# Designing a minibinder for an acidic helical surface of TauD

A surface that mixes nonpolar side chains with carboxylates poses a chemical dilemma: covering the former releases water, but burying the latter without a partner costs energy. The site studied here, on the taurine catabolism dioxygenase TauD from Pseudomonadota, was such a surface, with leucines, alanines and a tyrosine lying among aspartates and glutamates.

Target sequence: MVGNLNGIEIVATGAQIGADVLGVDLMNFDDGAFEVIRRAALEHMVLRFRGQSLSDPGLIAFGQRFGDLLLPGMSITGKHYIDEHPEILCVSNIRDEEGNPMGNLGAGEALWHTDQSYEPVPPNYSILNAVELPPNGGNTFFCNQYIAYDTLPDELKYAIQGKIIVHDESVNSAGQTRKGFDDIVDPRDAPGARHPAIRTHPETGRKALYLGRRRNSAVLGIDLDESEYLLDLLWAHATQEKFTWCHEWRMGDVLMWDNRCSLHRRAPFDNNYRRMMHRIQVQGSVPY

Starting minibinder: MSSFFENLSDEKLVKLAIKIYEANGDEEFFLRALSRLRSRNSKYSKRYARIGKEFLEEKRKQKK

A model of the two together, with the target as the first chain:
């Protein structure tokens, strides 16, 4: 646990991942505060900032401290989610007056994944700002992939050494087929990037499991039935509750997570209530 | 490169599934793992699938 630095306190969750960052205003902080935050993100993988009044320009400015921001693809309507802020992706179940979704994923669950692992250059960080919340539900769970790798049985470590995993692009984290993609018959042919099963974090030097998402995943270089058995073992190991932390959203929450070393999922919420999250992503580098 | 299944005996494959099940308690995972081993149609696969099923039945009794 990091003590009070520049009026900022880092308080670990007590789980194997995550920390609260206290005493910072994300709308206005200096370089010293940023350095504390940057180090805490590397140490704890997920940071929670409670009690924020973060605007969209403030969200963008905060993310830009970590690097260039990705531009999300167009919404289902072929437009930016927010015209003034093309860097922002909306995660929501809300529909406009014409019945079109105002964001991605809806009210159902989002399965365990790491963001955009199907890209050749996946994002380092994702940052999510709570704009509107249901009274309950929609919790976000994070799972430490450093400790998942460190504790992996030796037989499984050996089996995945030097192996490449297919990261399917055709479905989103809610299991919905993206426009322009066919159903996948053989996961070894799925569209999307191929990345090492064991990823080295370029800033910490630590190794993490880099599984991406389970659906339509394949370990290359072995038979499909072998790949399915191996992946089921890896995923069951990697997503153990003891590696996991549950974040319960409150208004004023901002959450930042490192996609290089964590998995996350979202519980469903009652679709009769509105949920709106604004997300940005920080450009990453090629996994190795 | 050698096959994952060819580098590990069916006995070791069952033991890995058991170890992970003991850590997470996920019966759906464990039943799926046993089903995959049974489908291998090796001379030992039925025996080790039965051993895994008997292990699970014993764990279910302990929960009662």
């Amino acid at each position: 646990m990091v003590g009070n630095l520049n009026g900022i306190e880092i308080v670990a969750t007590g789980a194997q991942i995550g920390a609260d960052v206290l005493g910072v205003d994300l709308m206005n902080f200096d370089d010293g505060a940023f350095e504390v935050i940057r180090r805490a993100a590397l140490e704890h993988m997920v940071l929670r900032f409670r009690g924020q009044s973060l605007s969209d320009p403030g969200l963008i400015a905060f993310g830009q401290r970590f690097g260039d921001l990705l531009l999300p693809g167009m919404s289902i309507t072929g437009k930016h989610y927010i015209d003034e802020h093309p860097e922002i992706l909306c995660v929501s179940n809300i529909r406009d007056e014409e019945g079109n979704p105002m964001g991605n994923l809806g009210a159902g669950e989002a399965l365990w994944h790491t963001d955009q692992s199907y890209e050749p250059v996946p994002p380092n960080y994702s940052i999510l700002n709570a704009v509107e919340l249901p009274p309950n539900g929609g919790n976000t769970f994070f799972c430490n992939q450093y400790i998942a790798y460190d504790t992996l049985p030796d037989e499984l470590k050996y089996a995945i050494q030097g192996k490449i995993i297919v990261h399917d692009e055709s479905v989103n984290s809610a299991g919905q087929t993206r426009k322009g993609f066919d159903d996948i018959v053989d996961p070894r042919d799925a569209p999307g990037a191929r990345h090492p099963a064991i990823r080295t974090h370029p800033e910490t030097g630590r190794k993490a499991l880099y599984l991406g998402r389970r659906r339509n995943s394949a370990v290359l270089g072995i038979d499909l039935d072998e790949s399915e058995y191996l992946l089921d073992l890896l995923w069951a190991h990697a997503t153990q509750e003891k590696f996991t932390w549950c974040h319960e959203w409150r208004m004023g929450d901002v959450l930042m997570w490192d996609n290089r070393c964590s998995l996350h999922r979202r519980a469903p919420f009652d679709n009769n209530y509105r949920r709106m999250m604004h997300r940005i992503q920080v450009q990453g580098s090629v996994p190795y | 490169m050698s096959s994952f299944f060819e580098n590990l005996s069916d006995e070791k494959l069952v033991k890995l599934a058991i170890k992970i099940y003991e850590a997470n308690g996920d019966e759906e995972f464990f039943l799926r793992a046993l089903s995959r081993l049974r489908s291998r149609n090796s001379k030992y696969s039925k025996r080790y699938a039965r051993i895994g099923k008997e292990f699970l039945e014993e764990k279910r009794k302990q929960k009662k």

All structures were computed, and every verdict on binding came from a prediction rather than a measurement. Each candidate was made from the best design so far, the incumbent, and compared with it. Positions up to 64 belong to the binder, and higher numbers to the target.

## 1. Positions 1, 23, 24 and 33

The candidate carrying p.Met1Arg, p.Ala23Gly, p.Asn24Ser and p.Ala33Ser scored above the starting design and became the incumbent. In helix 1, Asn24 had hydrogen-bonded to the backbone of target Ala236, whereas Ser24 rested against Gln240. Ser33 only grazed target Tyr229, where alanine had packed, and positions 1 and 23 stayed peripheral. Binder Leu13 also lost a backbone hydrogen bond to Tyr229. These contacts did not explain the gain.

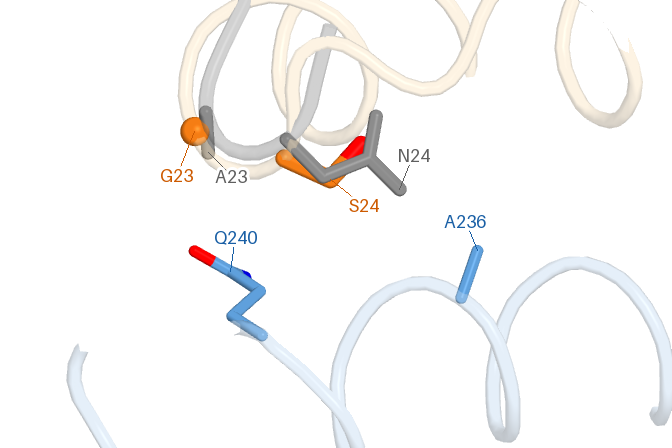
The edits p.Asn24Ser and p.Ala23Gly, with old side chains in gray, new ones in orange, and target Ala236 and Gln240 in blue. Throughout, dashed lines are the polar contacts of just the one model drawn; the discussion ignores those that don't recur across predictions.

## 2. Positions 1, 19, 24 and 37

Together, p.Arg1Lys, p.Lys19Ala, p.Ser24Asn and p.Leu37Lys brought a large predicted loss and were discarded. No reliable complex emerged. In the incumbent, Lys19 had lain against target Pro153, and Leu37 in helix 2 against Tyr229. Since Asn24 merely restored a starting residue, placing a charge at the nonpolar Leu37 contact was a plausible cause, though not an isolated one.

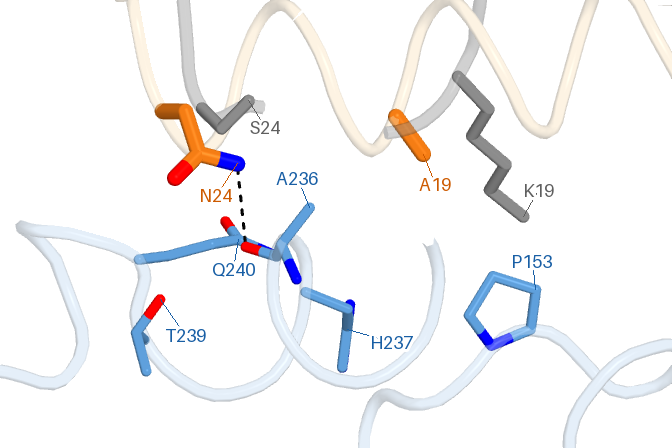
The edits p.Ser24Asn and p.Lys19Ala, with target Pro153, Ala236 and Gln240.

## 3. Position 4

The single edit p.Phe4Leu was favored by the calculation and carried forward. From the N-terminal loop, phenylalanine had contacted target Ala159 and Leu230. Leucine kept both, also met Glu155 and Tyr229, and made a backbone hydrogen bond to Glu226. Nearby, binder Ser2 gained contact with Ala159 and a hydrogen bond to Lys163. The smaller, more flexible side chain probably let the loop settle more closely.

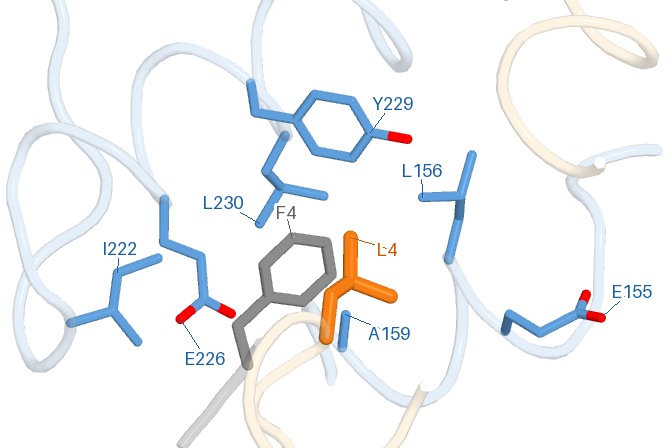
The edit p.Phe4Leu among target Glu155, Ala159, Glu226, Tyr229 and Leu230.

## 4. Positions 2, 16 and 37

With p.Ser2Phe, p.Leu16Glu and p.Leu37Val, the candidate scored far below the incumbent. Its placement was uncertain, leaving only the old contacts as evidence. Leu16 in helix 1 had touched target Glu155, Leu156 and Leu233, so glutamate would presumably have faced both burial and a like charge. Removing the Ser2 hydroxyl and shortening Leu37 may also have contributed.

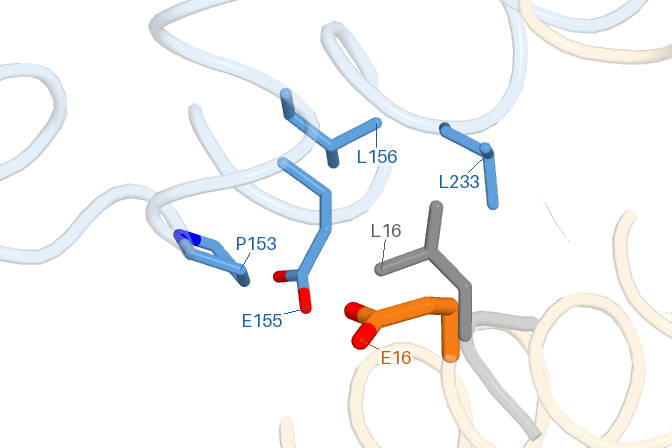
The edit p.Leu16Glu, with target Pro153, Glu155, Leu156 and Leu233.

## 5. Position 36

On its own, p.Arg36Ile was strongly disfavored by the calculation. Arg36 in helix 2 had formed salt bridges with target Glu228 and Asp232 while lying against Tyr229. Isoleucine retained only the tyrosine contact, and binder Ser2 and Ser3 lost their hydrogen bonds. Pairing with the acids evidently outweighed any repulsion between arginine and the nearby target Arg214.

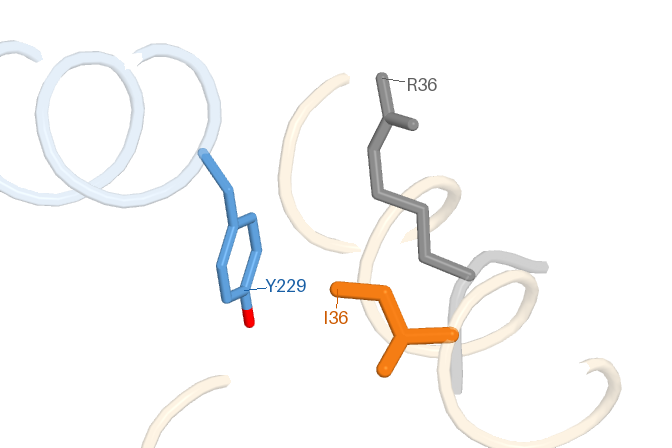
The edit p.Arg36Ile beside target Tyr229, with the old binder superposed on the new pose.

## 6. Positions 5, 29, 32 and 36

Combining p.Phe5Met, p.Phe29Gln, p.Arg32Lys and p.Arg36Ala gave a predicted loss. Met5 preserved most of the contacts of phenylalanine. Gln29 hydrogen-bonded to target Asp232 but no longer covered Leu233 and Ala236, Lys32 scarcely reached Asp232, and Ala36 could form no salt bridge. Helix 2 thus surrendered both nonpolar and ionic contacts, either of which might have mattered.

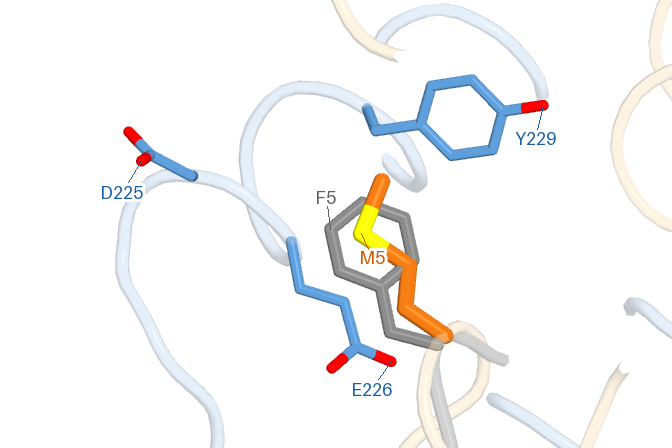
The edit p.Phe5Met near target Asp225, Glu226 and Tyr229.

## 7. Position 42

The p.Ser42Pro candidate scored about level with the incumbent and was not adopted. Neither residue at this loop position contacted the target consistently, which probably explained the tolerance of a rigid proline. Contacts from binder Ser2 to Ala159 and from Ser33 to Tyr229 lapsed without evident cost.

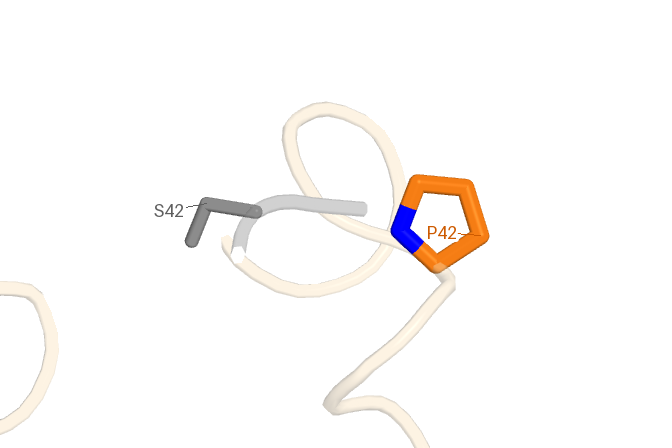
The edit p.Ser42Pro, with the old binder superposed on the new pose and no target residue close enough to draw.

## 8. Positions 5, 19 and 36

The edits p.Phe5Tyr, p.Lys19His and p.Arg36Tyr left the candidate far below the incumbent. Tyr5 kept its contact with target Glu226 but lost Asp225 and Tyr229, and His19 only brushed Pro153. Tyr36 lay against Asp225, Glu226 and Tyr229 without replacing the salt bridges of arginine. That deficit was a likely contributor, and a new bridge from binder Lys12 to Glu155 did not rescue the candidate.

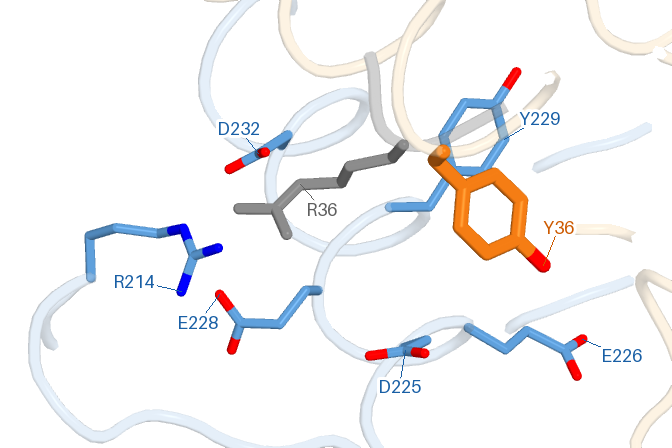
The edit p.Arg36Tyr, with target Arg214, Glu228, Tyr229 and Asp232.

## 9. Positions 1, 4 and 13

For p.Arg1Ala, p.Leu4Glu and p.Leu13Asn, the predicted loss was large, and the binder could not be placed with confidence. Arg1 had been marginal, but Leu4 had contacted target Ala159, Tyr229 and Leu230, and Leu13 had leaned on Tyr229. Making both leucines polar probably spoiled this packing, while Glu4 would have added negative charge near Glu155 and Glu226.

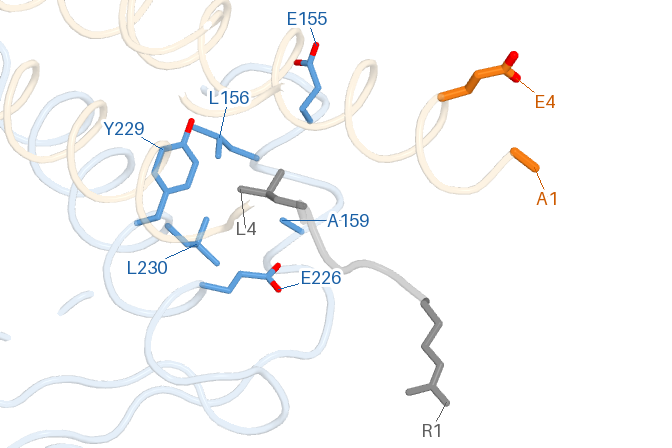
The edits p.Leu4Glu and p.Arg1Ala overlaid on the incumbent's pose, with target Glu155, Ala159, Glu226 and Leu230.

## 10. Positions 5, 13 and 36

A candidate bearing p.Phe5Tyr, p.Leu13Arg and p.Arg36Ile was heavily disfavored, and yielded no dependable pose. All three original residues had touched target Tyr229. The isoleucine edit had already been costly alone and might have sufficed here, so the effects of the other two remained unresolved.

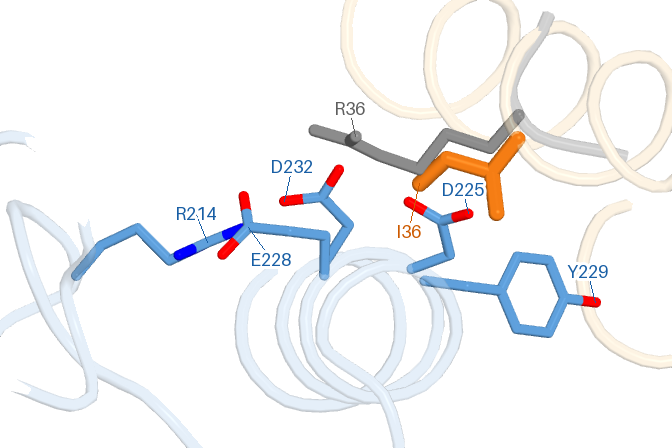
The edit p.Arg36Ile overlaid on the incumbent's pose, with target Glu228, Tyr229 and Asp232.

## 11. Positions 4, 7, 14 and 33

The set p.Leu4Ile, p.Asn7Arg, p.Val14Ile and p.Ser33Ala scored far below the incumbent, with no trustworthy geometry. Asn7 had only skimmed target Tyr158, Val14 had lacked a steady contact, and Ala33 restored a starting residue beside Tyr229. Isoleucine branches closer to the backbone than leucine and may have fitted poorly at position 4, but the contacts gave no firm explanation.

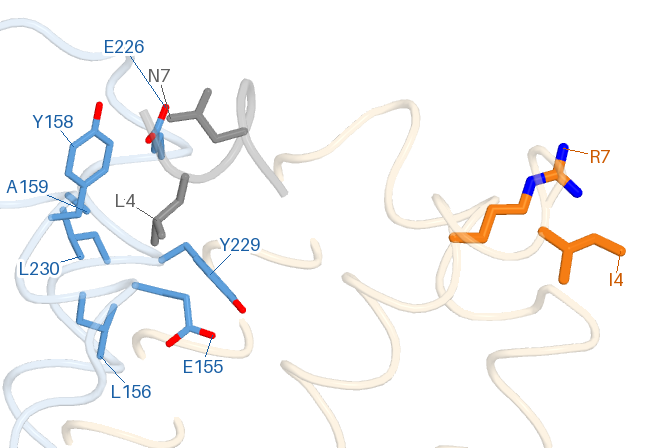
The edits p.Leu4Ile and p.Asn7Arg overlaid on the incumbent's pose, with target Tyr158, Ala159 and Leu230.

## 12. Positions 5, 24 and 32

Introducing p.Phe5Leu, p.Ser24Trp and p.Arg32Ile produced a large predicted loss and an ill-defined complex. Phe5 had lain along target Asp225, Glu226 and Tyr229, Ser24 had sat against Ala236, and Arg32 had paired with Asp232. Losing that salt bridge, crowding by tryptophan and removing the aromatic ring were all possible causes.

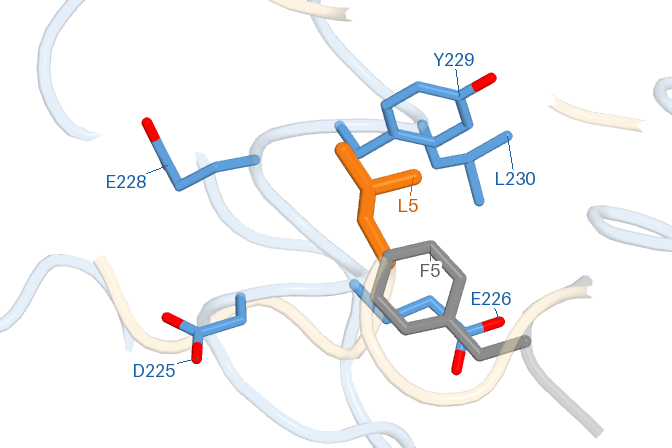
The edit p.Phe5Leu overlaid on the incumbent's pose, with target Asp225, Glu226 and Tyr229.

## 13. Position 19

The edit p.Lys19Arg left the prediction essentially unchanged, and the incumbent stood. Arginine maintained the contact of lysine with target Pro153 and added a salt bridge to Glu155. An ion pair at the edge of an interface competes with water, which may be why it brought no clear benefit.

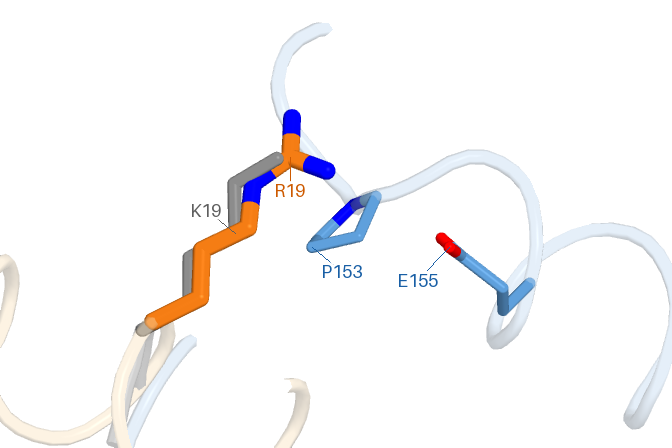
The edit p.Lys19Arg beside target Pro153 and Glu155.

## 14. Positions 7, 19 and 39

Jointly, p.Asn7Arg, p.Lys19Glu and p.Ser39Asp gave a predicted gain, and all three were retained. Glu19 still rested on target Pro153 despite the charge reversal, while Arg7 and Asp39 had no stable partners. The binder shifted, however: Leu4 met target Tyr158, Phe5 reached Leu156 and Ala159, and Ser2 and Ser3 lost their hydrogen bonds. Better burial of Phe5 may have underlain the gain, which could not be assigned to any one edit.

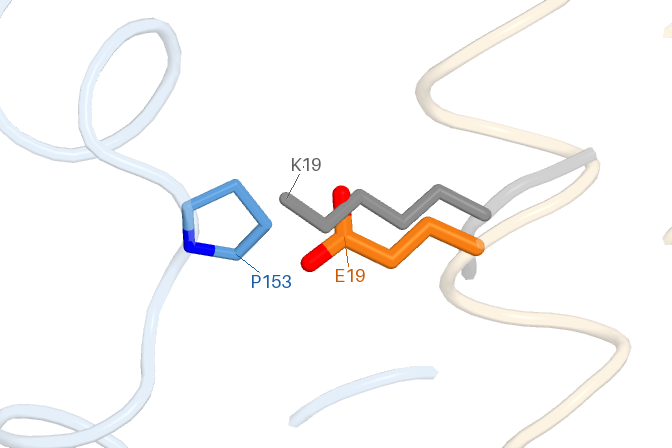
The edit p.Lys19Glu beside target Pro153.

## 15. Positions 5, 13, 16 and 40

With p.Phe5Tyr, p.Leu13Glu, p.Leu16Val and p.Arg40Gln, the candidate was strongly disfavored and had no credible pose. In the new incumbent, Phe5 lay among target Leu156, Leu230 and Leu233, Leu13 on Tyr229, and Leu16 against Pro153 and Leu156. A hydroxyl, a carboxylate and a shorter side chain plausibly disrupted this nonpolar cluster. Glutamine also could not preserve the salt bridge from Arg40 to target Glu226.

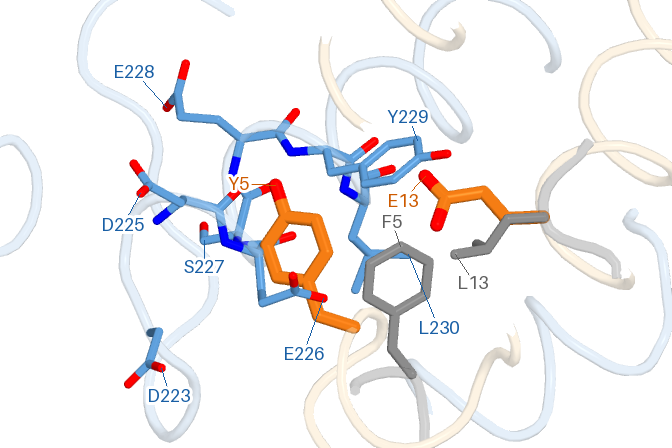
The edits p.Phe5Tyr and p.Leu13Glu overlaid on the incumbent's pose, with target Glu226, Tyr229 and Leu230.

## 16. Positions 2, 6 and 44

The candidate with p.Ser2Lys, p.Glu6Arg and p.Tyr44Asp scored above the incumbent and replaced it. Glu6 had hydrogen-bonded to the backbone of target Asp223, but sat near its like charge. Arg6 instead formed salt bridges with Asp223, Asp225 and Glu226. Binder Ser3 regained its hydrogen bond to Glu226, Arg40 exchanged its salt bridge for contact with Tyr229, and Glu19 left Pro153. Because positions 2 and 44 had no steady contacts, the charge reversal at position 6 was the likeliest cause, although it was never tested alone.

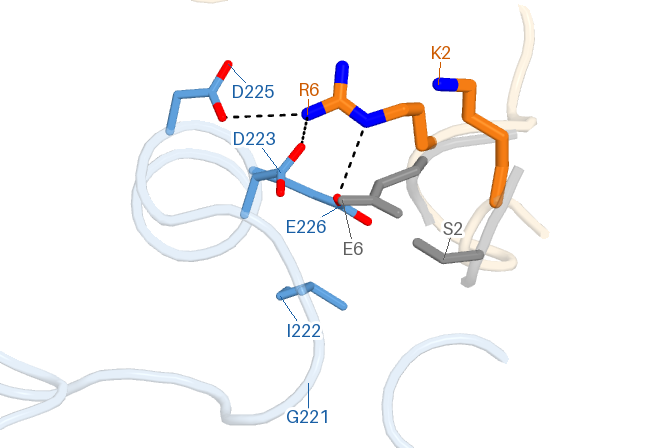
The edits p.Glu6Arg and p.Ser2Lys, with target Asp223, Asp225 and Glu226.

## What the predictions favored

Candidate 16 was the best overall and scored far above the starting design, having accumulated the edits of candidates 1, 3, 14 and 16.

Final sequence: RKSLFRRLSDEKLVKLAIEIYEGSGDEEFFLRSLSRLRDRNSKDSKRYARIGKEFLEEKRKQKK

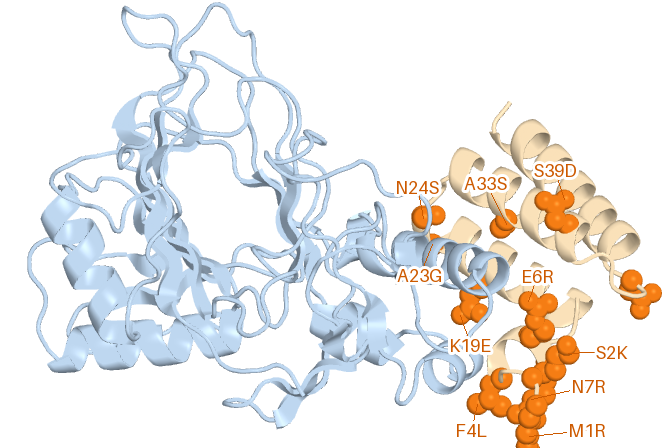
The final complex, with the target in pale blue, the binder in pale orange, and side chains that differ from the start as orange spheres.

The predictions favored a nonpolar center. Binder Phe5 covered target Leu156, Ala159, Tyr229, Leu230 and Leu233, supported by Leu13 and Leu16, while Ile20 and Phe29 extended the patch to Ala236. At position 4, leucine was preferred to phenylalanine.

Around that center, they favored arginines able to reach clustered acids. The evidence was clearest for Arg36, paired with target Glu228 and Asp232, and less direct for Arg32 at Asp232 and Arg6 at Asp223, Asp225 and Glu226. Positive charge was not needed everywhere, since position 19 accommodated lysine, arginine and glutamate.

The main change to avoid was replacing Arg36 with an uncharged residue. Candidates that put polar or charged side chains in place of leucines 4, 13, 16 or 37, or that replaced Phe5, were also consistently disfavored, although those edits always came with others.